# Nanobody mutations against a Crenobacter acyloxyacyl hydrolase

The target is acyloxyacyl hydrolase from Crenobacter: MGRIVTGVAVCVLAQAAWAVDAVGLSVGQVSRPHWQGELDDLRVALGWTLPWRWLDDDTGALVTRAELEAGRHDTETGRVWSVSALPVLHYRFKTVRAGWGPFVEAGLGLAWLSETVWAPGYDLSSRWQFASRLGVGYAFGAHELSAEARHFSNGGLKHPNPGADMFALRYRWLL

The starting nanobody, numbered sequentially along its chain, is: DVQLQASGGGSVQAGGSLRLSCVASQNLSIFPRVGWYRQVPGSQRERVALIHDDVEIYAGSVEGRFTISRDNAKNSIYLQMNNLKPEDSAVYYCRAANFLEYWGQGTQVTVSS

Predicted starting complex, target first:
Amino acid sequence: MGRIVTGVAVCVLAQAAWAVDAVGLSVGQVSRPHWQGELDDLRVALGWTLPWRWLDDDTGALVTRAELEAGRHDTETGRVWSVSALPVLHYRFKTVRAGWGPFVEAGLGLAWLSETVWAPGYDLSSRWQFASRLGVGYAFGAHELSAEARHFSNGGLKHPNPGADMFALRYRWLL
Amino acid sequence: DVQLQASGGGSVQAGGSLRLSCVASQNLSIFPRVGWYRQVPGSQRERVALIHDDVEIYAGSVEGRFTISRDNAKNSIYLQMNNLKPEDSAVYYCRAANFLEYWGQGTQVTVSS
């Protein structure tokens, strides 16, 4: 069972790496559960632009993306690693210069955590979490800068479910 | 499986123009990224032009001279090459990508002095 799942994941990741069309770096803070750490939420992402587009008119376009993301979260009880896979809806406002303009985005997917206890008495209860993201930013050519809020939740499937919140700044480079 | 067929290469004198075409065997709209690359024997393949998420990105050496376009109704990708220079001589390959990538077979462009 585990060998088959591992083999499938490696094949998907290897193939995705060859067709990767964006890379991202996020730096920020774990805001809940909060402690005195600085830059304690660091993430790197590989991205793909999917073919589905909606609301494509003079105002903007809704673009679909997929992301695979690895994160390091420094918490009161230690360092936690995460791997996330998120489909993302990305709405870009069109401007006179193609590929330039403000955008908003939202994503919802899954994450795996190396540890579930993030502070004394603060247990996310499950290594598997739903991962969500909201972001606002500006695209300028092949580059994007954004501010984002991220959330982990086990969806109430295990108790307790206090969740985790992060705020970050993100840079994304279209390859 | 997707097949890309590149054409339009040839020999031209410096200052001339060529238009490369690349026809996909399937609906081109499923590929958010399309581009043209070139390779001189003994060198690595380099990106010439790319359309990604409505952004056109060009190599510095061709900016202002080359124009990439796509026509999803014709399943085609184009590269208009103007003011060609001898250093533009290479085999040109088209590429279309989503989670996977697909390459054309290449078309030779030769620019003489």

All structures and binding effects here are computed, and none has been measured.

## The CDR loops

Trial 1 combines P32F in CDR1 with D53M in CDR2, and predicted binding is weaker. In the template (the best design so far), P32 rests against target T49, while D53 forms salt bridges with target R53 and R65. Methionine cannot pair with those charges, a plausible cost, but the variant cannot be placed reliably enough to check.

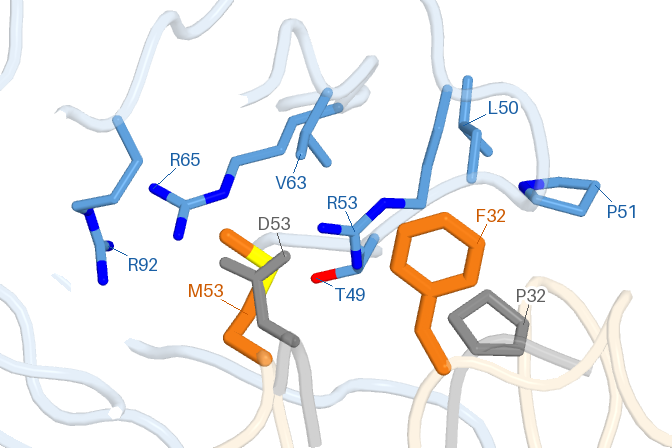
P32F and D53M near target T49, R53 and R65, with old side chains gray, new ones orange and target residues blue. Throughout, dashed lines are the polar contacts of just the one model drawn; the text follows the consensus of the predictions, so the two can differ.

Trial 2, I30L with V55T, leaves predicted binding about the same. Either residue at CDR1 position 30 only grazes target P51. Threonine, similar in shape to valine, keeps the CDR2 contacts with target G99 and G141.

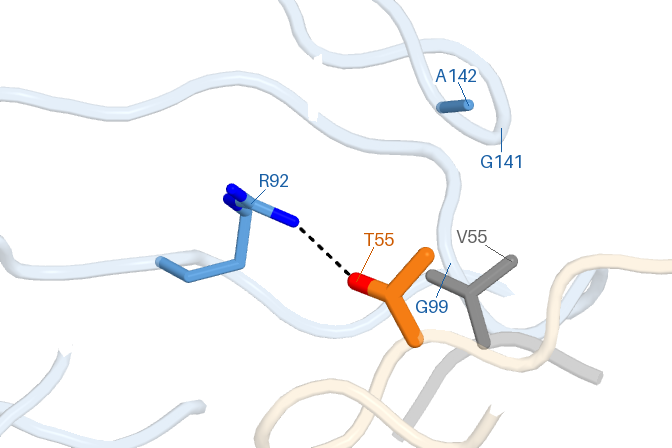
V55T beside target G99 and G141.

Trial 3 pairs L50P in CDR2 with F99M in CDR3 and is disfavored by the calculation. Binder L50 only brushes target L175, whereas F99 lies against target W48 and L50. The variant's placement is uncertain; proline may distort the backbone, or flexible methionine may fit less well than the ring.

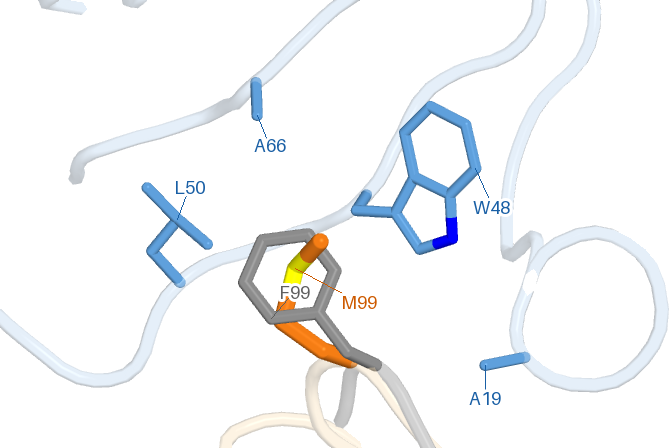
F99M near target W48 and L50.

In trial 4, V55L and I57L are expected to enhance affinity greatly, and both enter the template. L55 adds target A142 to its contacts with target G99 and G141, while L57 eases away from A142. Binder D54 trades its salt bridge with target R53 for a hydrogen bond to the target G99 backbone. The leucines may fit these small residues better, though their contributions cannot be separated.

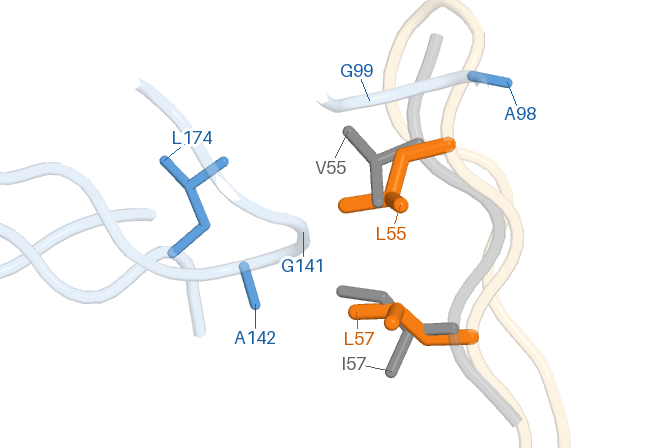
V55L and I57L near target G99, G141 and A142.

## CDR3 and the acidic residues of CDR2

Trial 5 brings N98V and E101I into CDR3, with essentially no change in predicted affinity. N98 skims target A19, T49 and P51, whereas valine settles against target L50 and P51. I101 reaches target A19, where glutamate had no steady partner. Extra hydrophobic contact evidently need not help.

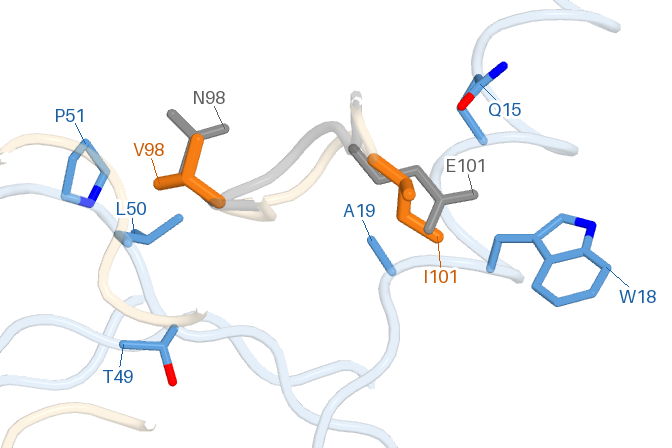
N98V and E101I near target A19, L50 and P51.

Trial 6, D53S plus L100F, is predicted to destabilize the complex. Serine gives up the salt bridge to target R53 and only grazes that area, while F100 loses leucine's faint contact with target A19. Binder D54 also loses its backbone hydrogen bond. The missing charge is a likely cause.

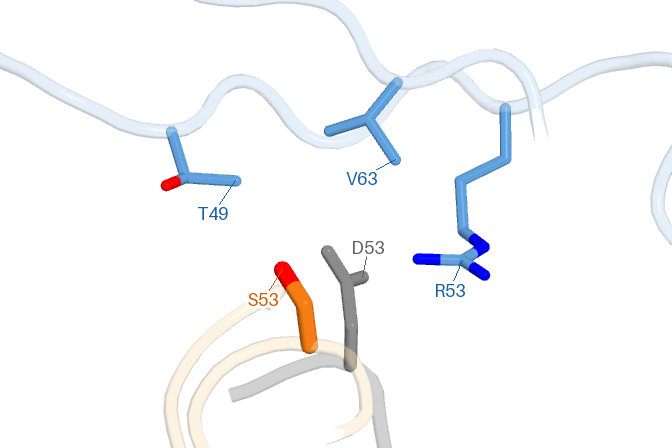
D53S near target T49, R53 and V63.

With P32L and F99R in trial 7, predicted binding is much weaker. The template sets P32 against target T49 and F99 against target W48; the variant has no dependable binding mode. A charge on this hydrophobic patch could be costly, as could losing proline's rigidity.

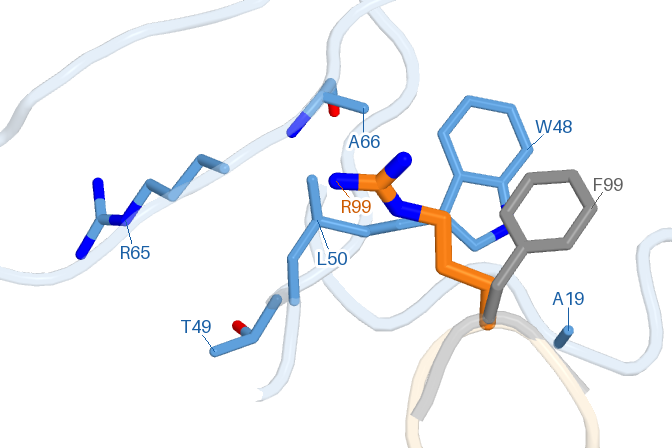
F99R laid onto the template's pose, near target W48 and L50.

Trial 8 makes D54S and N98I, which are expected to reduce affinity. D54 pairs with target R92 and hydrogen-bonds to the target G99 backbone, but serine holds neither. The pose shifts, I98 meets target P51, and binder R33 gains a salt bridge with target D21, apparently too little compensation.

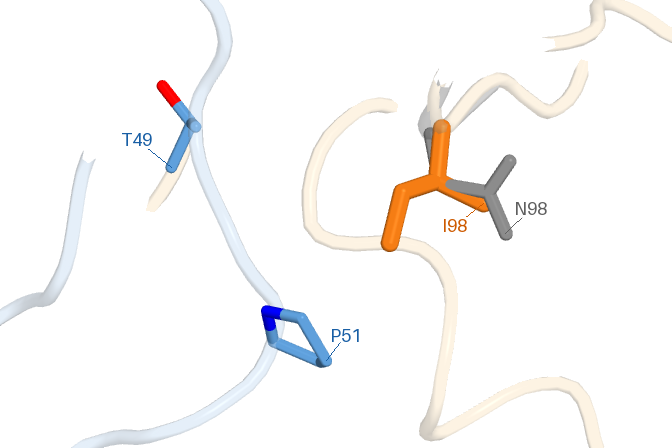
N98I near target T49 and P51, with the old binder laid onto the new pose.

The calculation strongly disfavors trial 9, D53R with F99Y. Arginine replaces the acidic partner of target R53, inviting repulsion, and tyrosine adds a hydroxyl to the ring that meets target W48. Either could matter, and no trustworthy pose emerges to tell.

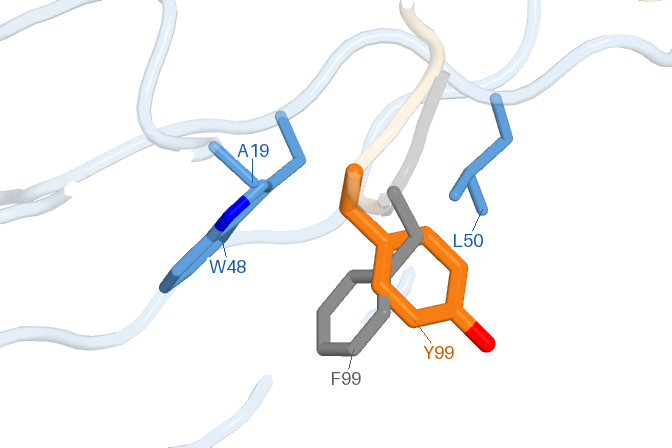
F99Y laid onto the template's pose, near target W48 and L50.

For N98F and F99L in trial 10, predicted binding is weaker. F98 turns light contacts into packing against target L50 and P51. L99 keeps target W48 and adds a backbone hydrogen bond with target A19. Binder P32 and R33 gain contacts too, but binder D54 and L55 both release target G99. These exchanges do not clearly explain the decline.

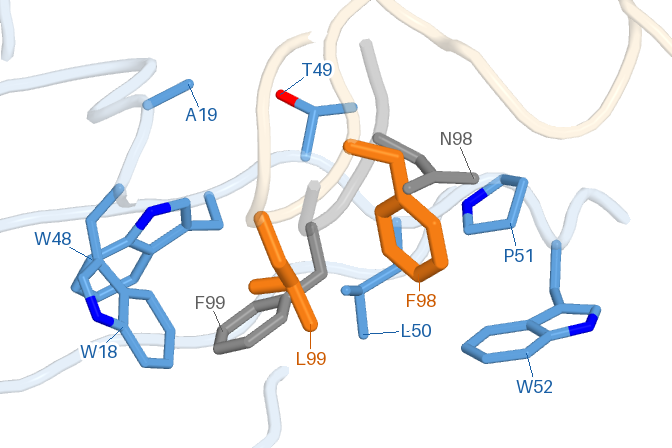
N98F and F99L near target A19, W48, L50 and P51.

Trial 11, L50N with L100D, is predicted to destabilize the complex severely. The binder's leucines only lightly touch target L175 and A19, respectively, and the variant cannot be positioned with confidence. Such slight contacts hardly explain the loss, though polar replacements might disturb the nanobody's own packing.

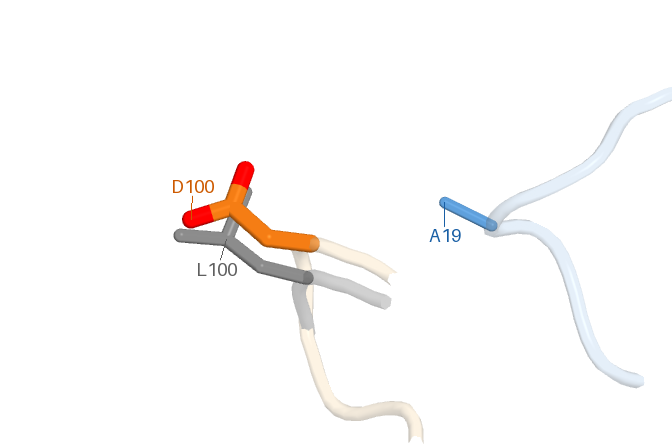
L100D near target A19.

## Around target T49 and L174

Trial 12 combines H52N in CDR2 with F99L and is favored by the calculation, so both carry forward. N52 keeps histidine's contacts with target T49 and L174 and hydrogen-bonds to T49, which suits an amide facing a hydroxyl. L99 touches target L50 as well as W48. Binder P32 gains target L50 and P51, and binder R33 pairs with target D21. The contacts with target G99 disappear as in trial 10, so that loss alone seems tolerable.

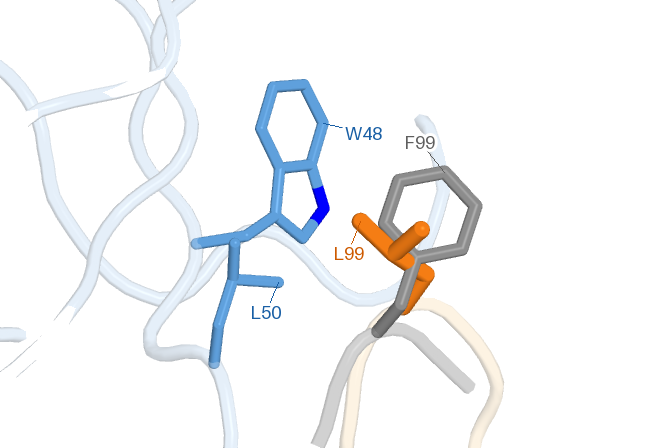
F99L beside target W48 and L50.

In trial 13, D53P and the reversion L99F are expected to reduce affinity. Phenylalanine adds target A16 and A66 to leucine's contacts, but proline exchanges the salt bridge with target R53 for contact with target T49. Once more, removing this aspartate accompanies a decline.

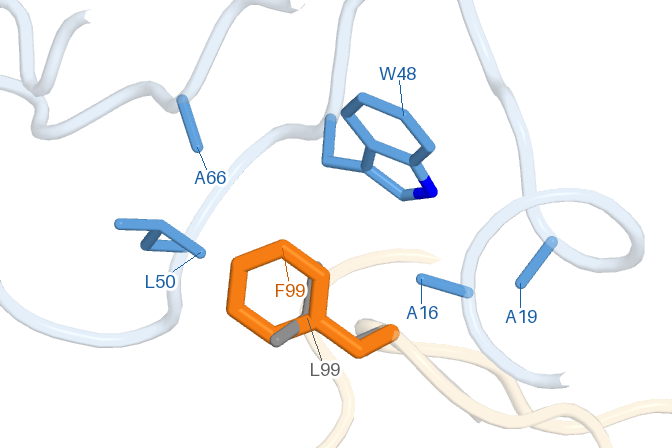
L99F near target A16, W48, L50 and A66.

Trial 14 introduces L55T and E101A; predicted binding is stronger, and this becomes the template. T55 contacts target L174 instead of G141 and A142, while binder L57 picks up G141. A101 only skims target Q15 and A19, where glutamate pressed against A19. Smaller side chains may let the loops settle, but threonine brought no gain in trial 2, so context or E101A may matter.

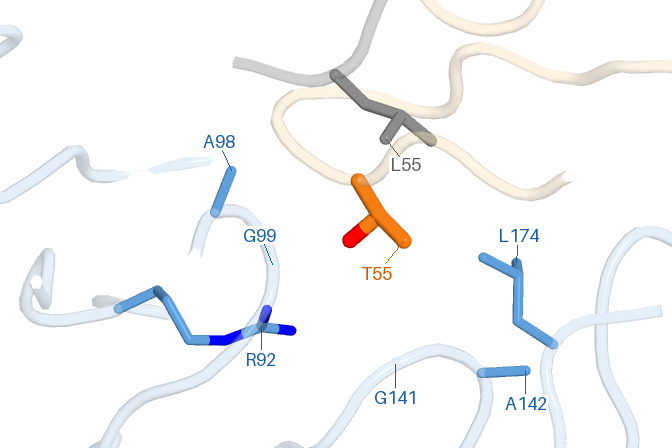
L55T near target G141, A142 and L174.

## CDR1 and target D21

Trial 15, I30L with R33V, has no clear effect on predicted affinity. Position 30 still just brushes target P51. Valine stays against target D21 but loses arginine's salt bridge there and its hydrogen bond to the target L175 backbone. Binder L100 gains target Q15, while binder N52 and L57 lose some packing.

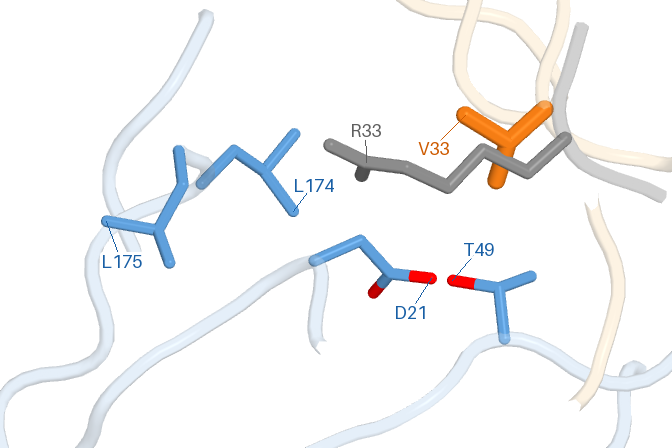
R33V near target D21 and L175.

Trial 16 pairs R33V with L100F, and predicted binding is again about level. The same polar bonds vanish, and F100 grazes target A19 where leucine rested against target A16. The R33 salt bridge therefore appears dispensable. Tolerance of L100F here also points toward D53S as the problem in trial 6, although the template differs.

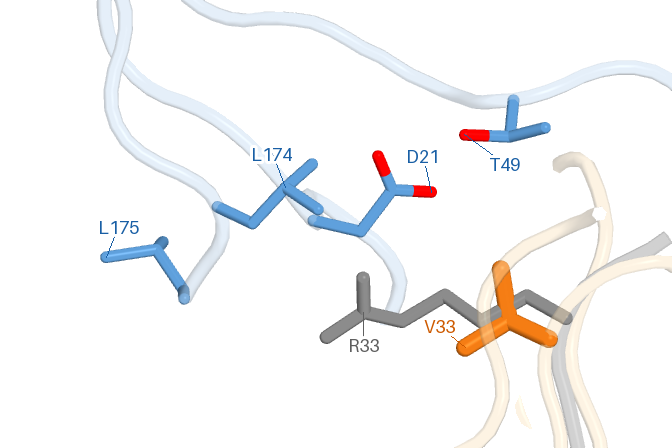
R33V beside target D21 and L175.

## What the predictions favor

The best design comes from trial 14 and carries H52N, V55T, I57L, F99L and E101A. Its modelled interface is confident, and its predicted binding is much stronger than the start's: DVQLQASGGGSVQAGGSLRLSCVASQNLSIFPRVGWYRQVPGSQRERVALINDDTELYAGSVEGRFTISRDNAKNSIYLQMNNLKPEDSAVYYCRAANLLAYWGQGTQVTVSS

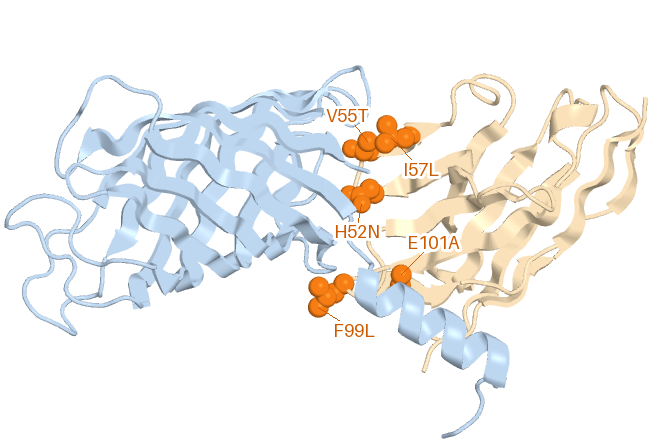
The whole final complex, with the target pale blue, the binder pale orange and side chains that differ from the start as orange spheres.

Because mutations came in pairs, preferences at single positions are inferences. The most consistent is an aspartate at binder position 53, facing target R53: every variant replacing it is disfavored. Binder D54 also pairs with that arginine in the best design and seems worth keeping.

Around target W48 and T49 to P51, the predictions favor a nonpolar residue at binder position 99, leucine in the best design, and retaining binder P32. Binder N52 supplies a hydrogen bond to target T49, while binder T55 and L57 cover target L174, G141 and A142 with small to medium side chains. Framework R47, never varied, bonds to the target L175 backbone. Binder position 33 accepts arginine or valine, and alanine suffices at 101.

The combinations to avoid include those with a positive charge at binder position 53, arginine or tyrosine at 99, proline or asparagine at 50, or aspartate at 100. Adding hydrophobic contact through binder position 98 brings no predicted gain in any pairing tried.